A phenylalanine sits in the last helix of the target, a large aromatic ring just short of the C terminus. The protein is a bacterial 8-oxo-dGTP diphosphatase, possibly one domain of it, and the binder is a 94-residue minibinder. Every structure and every change in binding described here is a computational prediction, with no experiment behind it.

Target: MKQIQVAAGIIEENNKVLICQRHQAGEMPLKWEFPGGKIEPKETGPECLQRELWEELSIQASVGRLVSHTRHVYERHGSVAIEVHLFFYQIENYIGEMENNVFEQIRWVSRRELIRYDFLEADLDVVGMLFNGHI

Starting binder: QKALDDSKLSDDVLTMIFDYVMELRKVAKENGVDPDKLQREFTSPLRSADISASDFSDFVSRLADRYKGVNEDVFQHFKKFESDLDDIFKRENQ

Modelled complex:
């Protein structure tokens, strides 16, 4: 089974959380997620997240504490399963004017509104923790 | 947007719905049903900020009927949700 590591950022501002919609032309199209990406060789989760947030949103982020580490197995129509380790970090602050460089759309939503969005299954535990105030 | 902040569904109901979605996906996987599809069907009315608990209960009842005789575990899971929702609704209106 293939294993990959992903870093994702929880960005909160004015009691709203940034959520991002995956592009229609790709895997898991139009599903909602938190911004981030695959951790590359020789970079840490926070380094990955700083790089991805710059690429995806044009911001320089100060990455805070790890708030959740989850594991999810993807299966592709009888192909080899992929085990994804997701590391979710709180973003303490950022510099720059946020731009959407890669997503179908991005939105700032209250924690209560999260239930209305069709999130990746792998993100549902973190969504629940945000909704219920556990993180 | 005021309507999103003034949802007719209480926080207790919304919390129950989220917890139910997690169980619904588990039931779907155990029964060979596409969990993404089933979740989308179940949550589709929540895209409207104005849905009431009564309207949502009616929707879930109709959704459950589509699985009666087709997938009994899914049907019973929706019926359990209806019962739990009715219990909360009765408690909130006392």
């Amino acid at each position: 089974m293939k294993q990959i590591q992903v870093a994702a950022g929880i960005i909160e501002e004015n009691n709203k959380v940034l959520i991002c919609q995956r592009h229609q032309a790709g895997e898991m199209p139009l599903k909602w997620e938190f911004p981030g990406g695959k951790i590359e060789p020789k970079e840490t989760g926070p380094e990955c997240l700083q790089r991805e947030l710059w690429e995806e949103l044009s911001i320089q982020a100060s990455v805070g504490r790890l708030v959740s580490h989850t594991r999810h197995v993807y299966e592709r129509h009888g192909s080899v399963a992929i085990e994804v380790h997701l590391f979710f970090y709180q973003i303490e602050n950022y510099i720059g004017e946020m731009e959407n460089n890669v997503f179908e759309q991005i939105r700032w939503v209250s924690r209560r509104e999260l239930i209305r969005y069709d999130f990746l299954e792998a993100d549902l535990d973190v969504v629940g923790m945000l909704f219920n105030g556990h993180i | 947007q005021k309507a999103l902040d003034d949802s007719k569904l209480s926080d207790d109901v919304l919390t129950m719905i989220f917890d139910y979605v997690m169980e619904l996906r588990k039931v779907a996987k155990e029964n060979g049903v596409d969990p993404d599809k089933l979740q989308r069907e179940f949550t589709s009315p929540l895209r409207s900020a104005d849905i009431s608990a009564s309207d949502f209960s009616d929707f879930v009842s109709r959704l459950a009927d589509r699985y009666k005789g087709v997938n009994e575990d899914v049907f019973q899971h929706f019926k359990k949700f209806e019962s739990d929702l009715d219990d909360i609704f009765k408690r909130e209106n006392q």

The starting binder has no reliably placed pose on the target. Each mutant is built on the best design so far, the parent, and compared with it.

The interaction between the target and the p.Leu14Phe/p.Phe18Glu mutant is predicted to suffer. Both changes lie in the binder's first helix, where one enlarges a hydrophobic side chain and the other trades a ring for a charge. Neither parent nor mutant docks convincingly, so contacts cannot explain the loss.

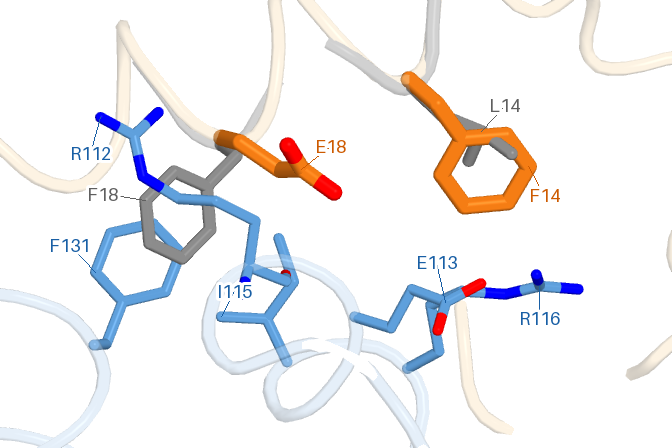
The binder's p.Leu14Phe/p.Phe18Glu near target Arg112, Ile115 and Phe131, with the old binder laid onto the new pose, old side chains gray, new ones orange and target residues blue. Each close-up shows one of several predicted models, with close polar atoms joined by dashes; the text goes by what most predictions agree on, which may be fewer bonds.

The p.Leu14Ala/p.Ile17Leu/p.Arg25Met/p.Arg40Ala mutant is thought to leave the binder less able to bind. It alters hydrophobic side chains in the first helix and removes a positive charge from each of the first two helices. The pose is still uncertain, and no one change can be blamed.

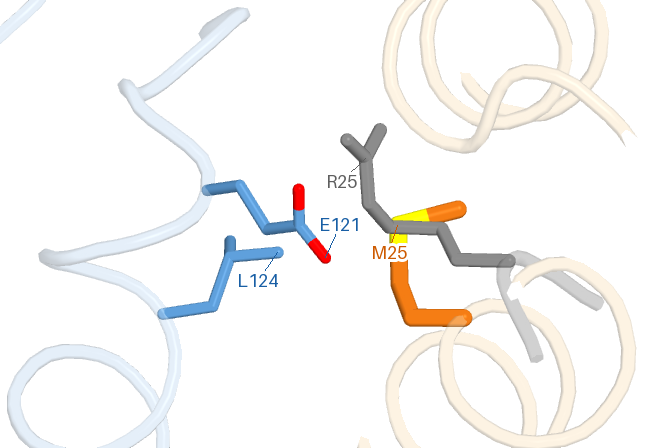
The binder's p.Arg25Met near target Glu121 and Leu124.

With p.Thr15Asp/p.Val21Arg, engagement with the target likely intensifies. A credible pose now appears, with both new first-helix residues in contact. Asp15 forms a salt bridge with target Arg112, while Arg21 lies against target Ile115 and hydrogen-bonds to its backbone. Charge pairing and a long hydrogen-bond donor plausibly fix the helix in place, though their shares cannot be separated. This mutant becomes the parent.

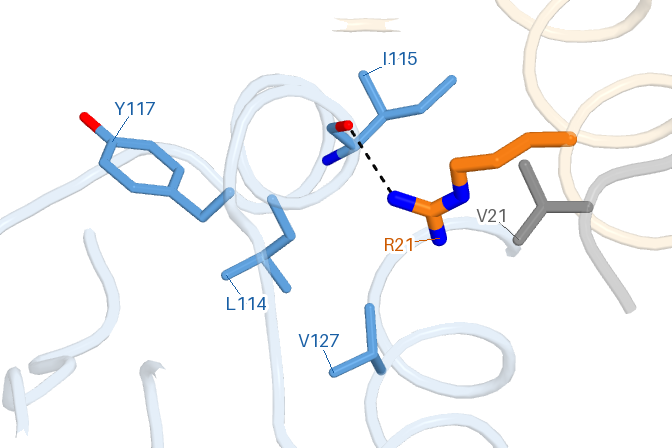
The binder's p.Val21Arg with target Leu114, Ile115, Tyr117 and Val127.

Against the parent, p.Asp15Ala/p.Leu46Ile loses on predicted affinity, and the pose becomes uncertain. Alanine cannot keep the binder's salt bridge to target Arg112. Leu46, in the second helix, rests on target Arg116 and hydrogen-bonds to it through the backbone, and a beta-branched isoleucine may fit there less well. Either change could account for the loss.

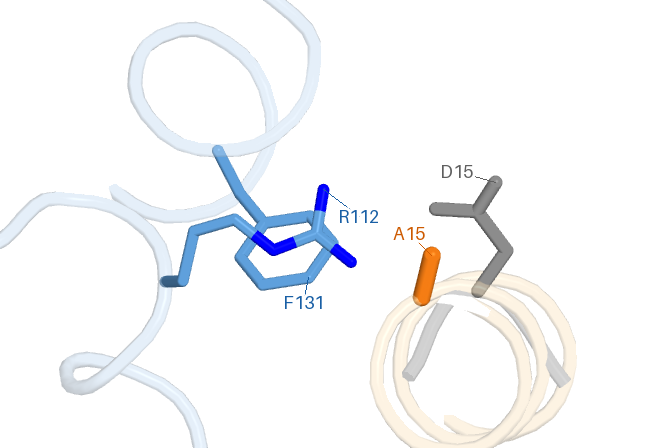
The binder's p.Asp15Ala near target Arg112 and Phe131.

After p.Asp36Glu/p.Leu46Met, the computed affinity is lower. In the parent's second helix, Asp36 pairs with target Lys31 while lying close to the like-charged target Asp118, and Leu46 leans on target Arg116. The mutant has no dependable pose. Both changes preserve the chemistry, which suggests that length or shape matters at one of these positions at least.

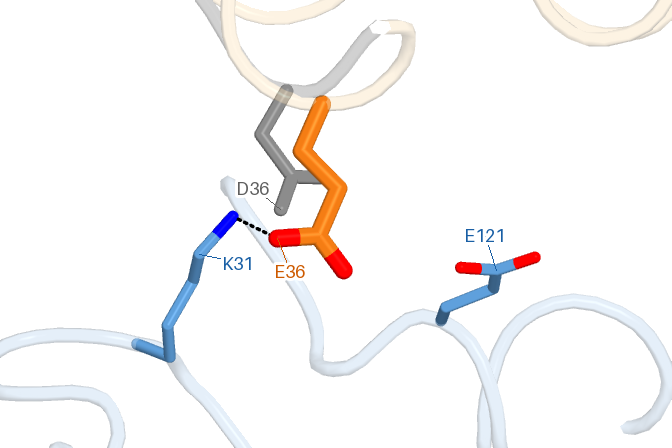
The binder's p.Asp36Glu near target Lys31 and Glu121.

The modelled interaction suffers badly with p.Leu4Phe/p.Asp15Thr. Leu4, in the binder's N-terminal loop, only grazes target Arg107, Glu113, Arg116 and Tyr117. Threonine at position 15 gives up the charge that pairs with target Arg112, and the pose is again unsettled. Both mutants lacking that acid point toward its importance, but each carries another change.

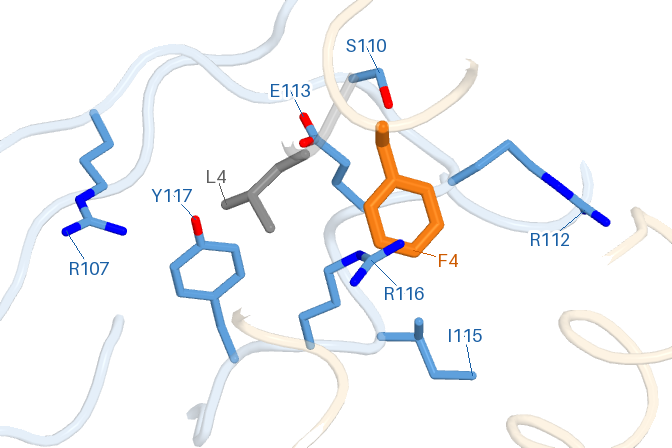
The binder's p.Leu4Phe, laid onto the parent's pose, near target Arg107, Glu113, Arg116 and Tyr117.

The p.Gln1Met/p.Asp36Val mutant is expected to bind less well. The parent's N-terminal Gln1 hydrogen-bonds to target Arg107, and its Asp36 bridges to target Lys31. Hydrophobic replacements can reproduce neither side-chain interaction, a likely reason why the binder can no longer be placed with confidence.

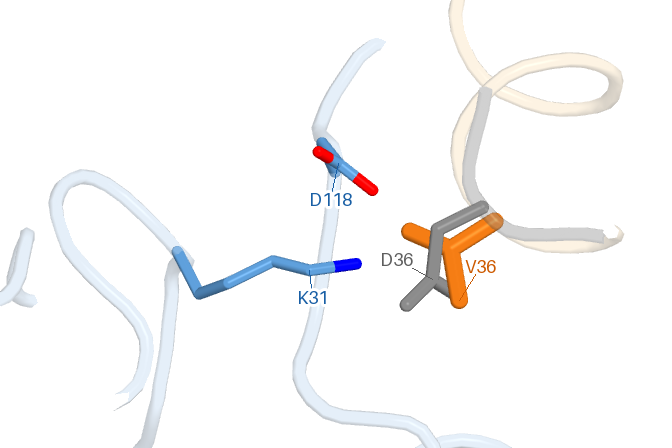
The binder's p.Asp36Val, laid onto the parent's pose, near target Lys31 and Asp118.

Engagement likely fades sharply with p.Leu4Pro/p.Leu14Ile. The parent's Leu4 is peripheral, and its Leu14 merely brushes target Arg112, Ile115 and Phe131. Such light contacts do not explain a large loss, or the disappearance of a clear pose. Proline may constrain the loop, or isoleucine may disturb the first helix.

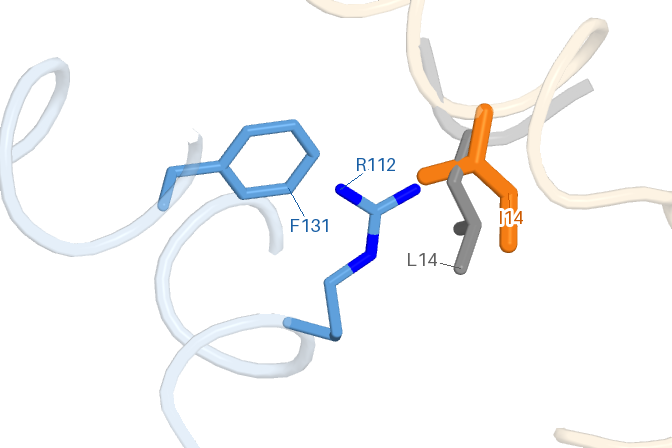
The binder's p.Leu14Ile near target Arg112 and Phe131.

Set against the parent, p.Ser7Thr/p.Phe18Lys loses heavily on predicted affinity. The binder's loop residue Ser7 hydrogen-bonds to target Arg116, and its Phe18 covers a nonpolar patch made by target Ile115, Gly128 and Phe131. No firm pose survives. Threonine keeps a hydroxyl, so the likelier culprit is lysine, which offers a charge to a surface suited to a ring.

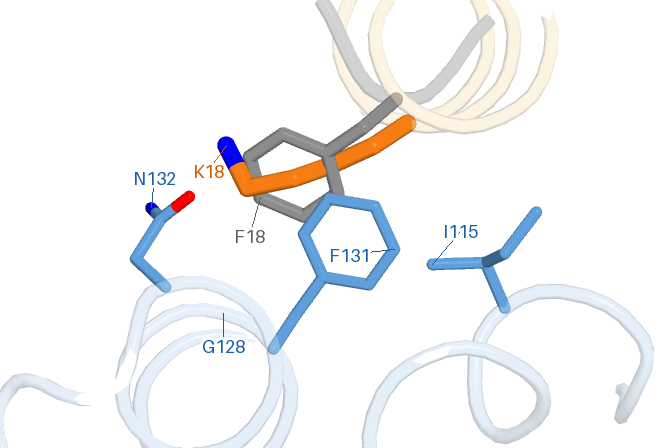
The binder's p.Phe18Lys near target Ile115, Gly128, Phe131 and Asn132.

After p.Asp5Asn, the computed affinity is about the same. In the binder's N-terminal loop, Asp5 lies against target Lys16 and forms a salt bridge with it, whereas asparagine makes no lasting contact. The hydrogen bond from binder Ser7 to target Arg116 goes too. These links appear to contribute little, and the parent is kept.

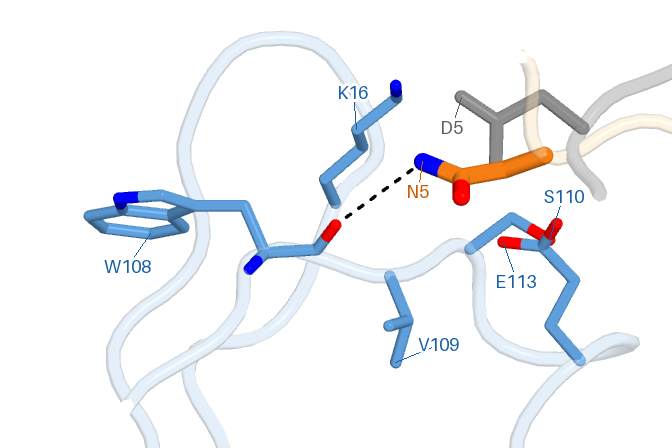
The binder's p.Asp5Asn near target Lys16, Trp108, Ser110 and Glu113.

The predicted interaction suffers greatly with p.Leu4Tyr/p.Arg25Tyr/p.Lys29Gln/p.Arg40Tyr, and the pose is lost. Besides altering the peripheral Leu4, this strips positive charge from the interface. The parent's first-helix Arg25 and Lys29 pair with target Glu121, and Arg25 also rests on target Leu124. Its second-helix Arg40 pairs with target Asp118, though close to the like-charged target Lys31. Losing these salt bridges together is a plausible cause, but the mutant cannot say which matter.

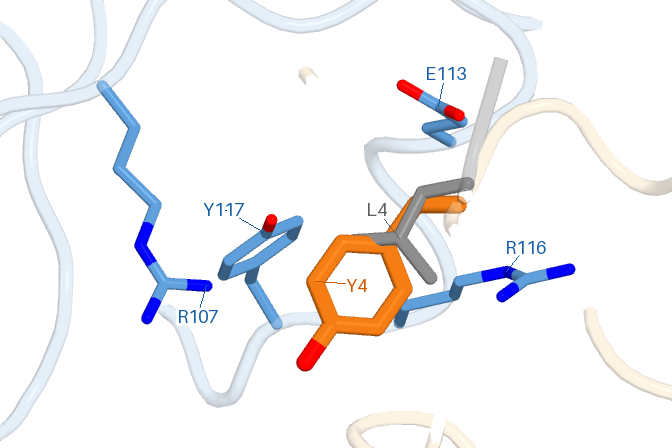
The binder's p.Leu4Tyr near target Arg107, Glu113, Arg116 and Tyr117.

The p.Phe18Trp mutant is thought to leave the binder far better able to bind. Tryptophan keeps the contacts with target Ile115, Gly128 and Phe131 and reaches target Val127 as well. Glycine has no side chain, so it probably leaves room for the broad indole to lie close against the helix.

The pose shifts with it. Binder Gln39 gains a hydrogen bond to target Asp118, and binder Leu46 now meets target Ile115, while Arg21 stops packing on that isoleucine and Asp5 loses its bridge to target Lys16. Here a single change earns the credit, and it is carried into the new parent.

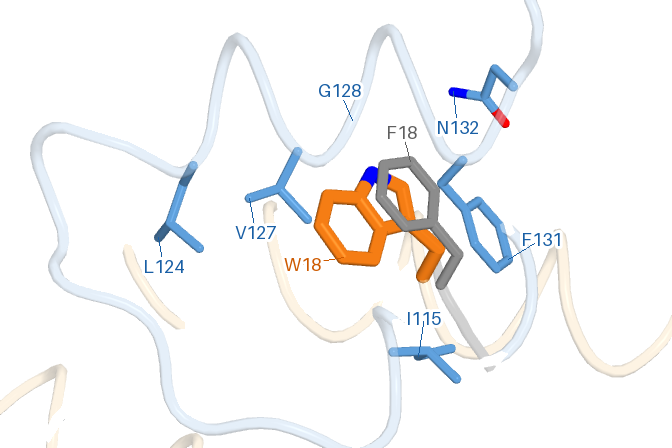
The binder's p.Phe18Trp with target Ile115, Leu124, Val127, Gly128 and Phe131.

With p.Arg21Trp/p.Asp36Asn, engagement likely weakens a great deal. In this parent, Arg21 only skims target Tyr117, Phe119 and Leu124, and tryptophan does settle against target Ile115 and Leu124. Binder Asp36, however, exchanges its salt bridge to target Lys31 for an asparagine's faint contact with Lys31 and the nearby acid Glu121. The lost charge pair may outweigh the added packing, or the ring itself may be a poor fit.

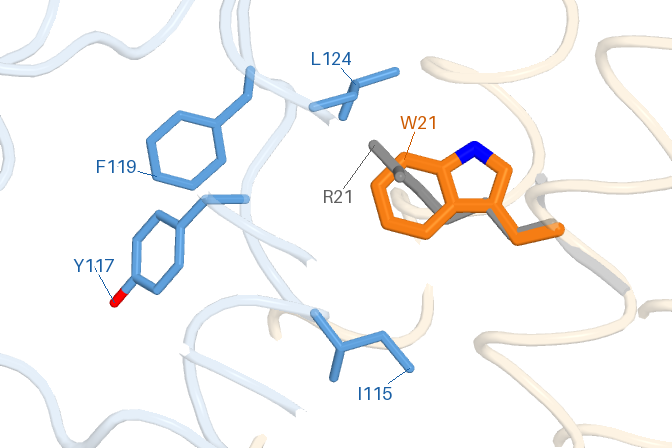
The binder's p.Arg21Trp with target Ile115, Tyr117, Phe119 and Leu124.

Against the parent, p.Leu4His/p.Arg40Tyr/p.Pro45Ala/p.Asp58Ala wins by a wide margin on predicted affinity. Binder positions 4, 45 and 58, in the N-terminal loop, second helix and third helix, make no persistent target contact before or after. Tyr40 gives up arginine's salt bridge to target Asp118, which it now just touches, but also ends the like-charge approach to target Lys31. Nearby, binder Gln39 gains a hydrogen bond to the backbone of target Phe119, and Thr43 settles onto target Arg116 and Tyr117.

Relieving repulsion and replacing a helical proline may help seat the second helix, but no change is isolated. Tyr40 also appeared in a much poorer mutant, so it is no guarantee of a gain. All four changes pass to the new parent.

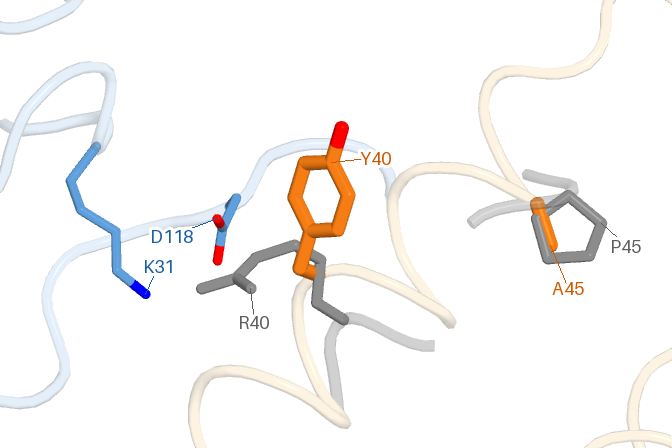
The binder's p.Arg40Tyr/p.Pro45Ala, shown with target Lys31 and Asp118.

After p.Asp6Glu/p.Lys8Pro/p.Lys26Arg/p.Asn93Ala, the computed affinity is much lower. These binder residues, in the N-terminal loop and the first and fourth helices, have no stable target contact in either form, and binder Leu14 even gains packing on target Phe131. The contacts leave this loss unexplained, although an effect on the binder's own conformation is possible.

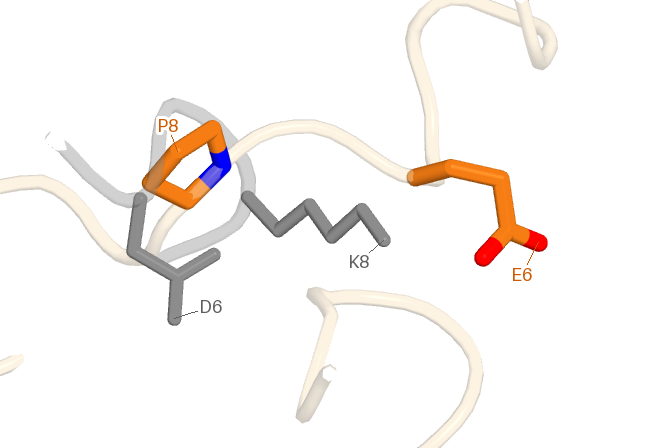
The binder's p.Asp6Glu/p.Lys8Pro, with the old binder laid onto the new pose and no target residue close enough to draw.

The modelled interaction suffers severely with p.Asp6Tyr/p.Leu14Trp. The binder's Tyr6 reaches target Arg116, where aspartate had no regular contact, and Trp14 presses on target Ile115, which leucine only brushed. Binder Arg21 also gains packing on that isoleucine and a hydrogen bond to the backbone of target Tyr117.

Elsewhere, binder Asp11 loses its backbone hydrogen bond to target Arg112, Met22 leaves target Leu124, Thr43 leaves target Asp118, and Arg25 comes close to the like-charged target Lys31. The added bulk seems to make local contacts at the expense of the overall fit.

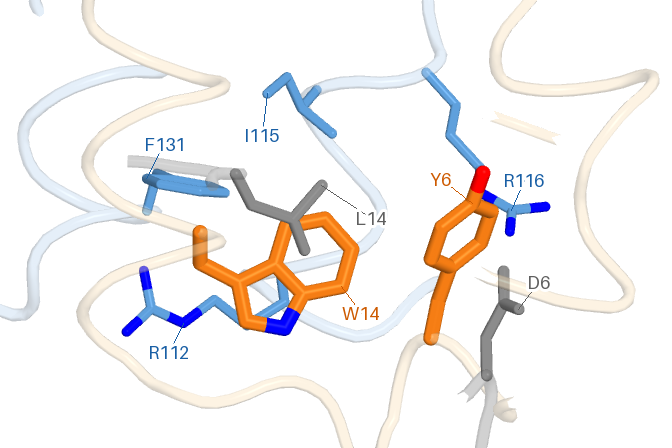
The binder's p.Asp6Tyr/p.Leu14Trp with target Arg112, Ile115, Arg116 and Phe131.

The p.Glu72Lys mutant is expected to bind about as well as the parent. This fourth-helix position of the binder holds no sustained target contact with either side chain, which probably explains why reversing its charge matters so little. The parent is kept.

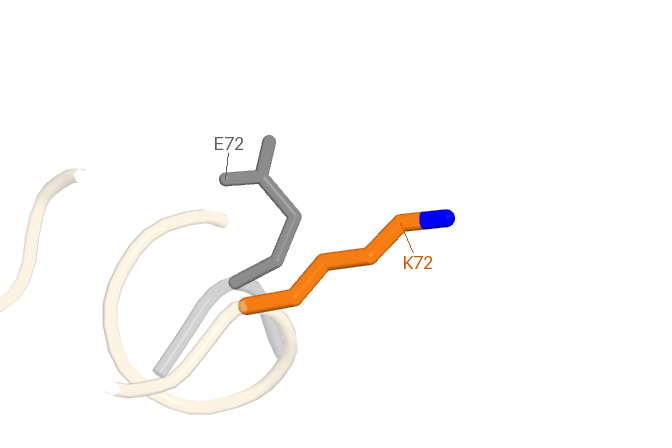
The binder's p.Glu72Lys, with no target residue close enough to draw.

Engagement likely remains steady with p.Ala49Pro/p.Ser52Thr. Both residues lie in the loop after the binder's second helix, and neither engages the target consistently before or after. The loop seems to tolerate this pair, and the parent again stands.

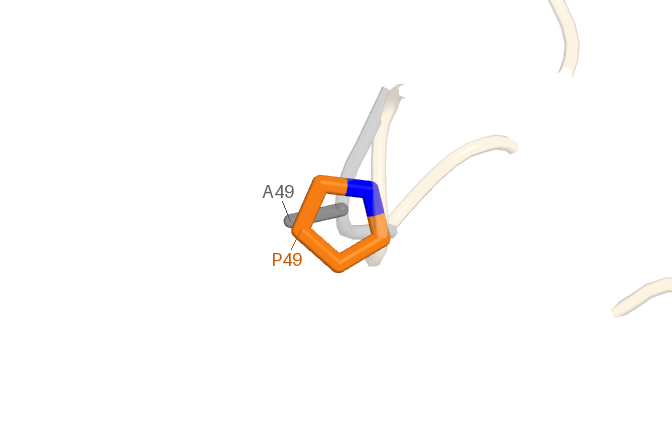
The binder's p.Ala49Pro, with no target residue close enough to draw.

The best design overall is p.Leu4His/p.Thr15Asp/p.Phe18Trp/p.Val21Arg/p.Arg40Tyr/p.Pro45Ala/p.Asp58Ala. It is predicted to bind far better than the starting binder, and its interface is modelled with confidence.

Final binder: QKAHDDSKLSDDVLDMIWDYRMELRKVAKENGVDPDKLQYEFTSALRSADISASDFSAFVSRLADRYKGVNEDVFQHFKKFESDLDDIFKRENQ

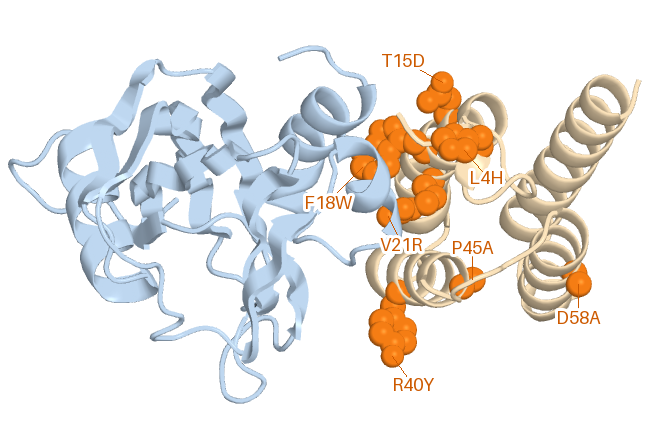
The whole final complex, with the target pale blue, the binder pale orange and side chains that differ from the start as orange spheres.

What the predictions favor on this target is a hydrophobic center with matched charges around it. The best-supported choice is tryptophan at binder position 18, covering target Ile115, Val127, Gly128 and Phe131. Beside it, the binder's nonpolar Ile17 and Leu46 rest on target Ile115, and Met22 on target Leu124. Around this center, the models favor acids at binder positions 11 and 15 for target Arg112, bases at 25 and 29 for target Glu121, and aspartate at 36 for target Lys31. Hydrogen-bond donors complete the interface, with binder Arg21, Gln39 and Arg47 reaching the backbone of target Ile115, Phe119 and Arg116 respectively, while the small Thr43 fits against the target's stretch from Arg116 to Asp118.

The predictions argue against a charge at binder position 18, neutralizing 15 or 36, removing the bases at 25 and 29, and replacing either Leu14 or Leu46, although all these warnings come from combined changes. The salt bridges made by binder Asp5 and Arg40 appear dispensable. Extra bulk at the edge of the site is not favored just because it adds contacts, and even changes that never touch the target can lower the predicted affinity.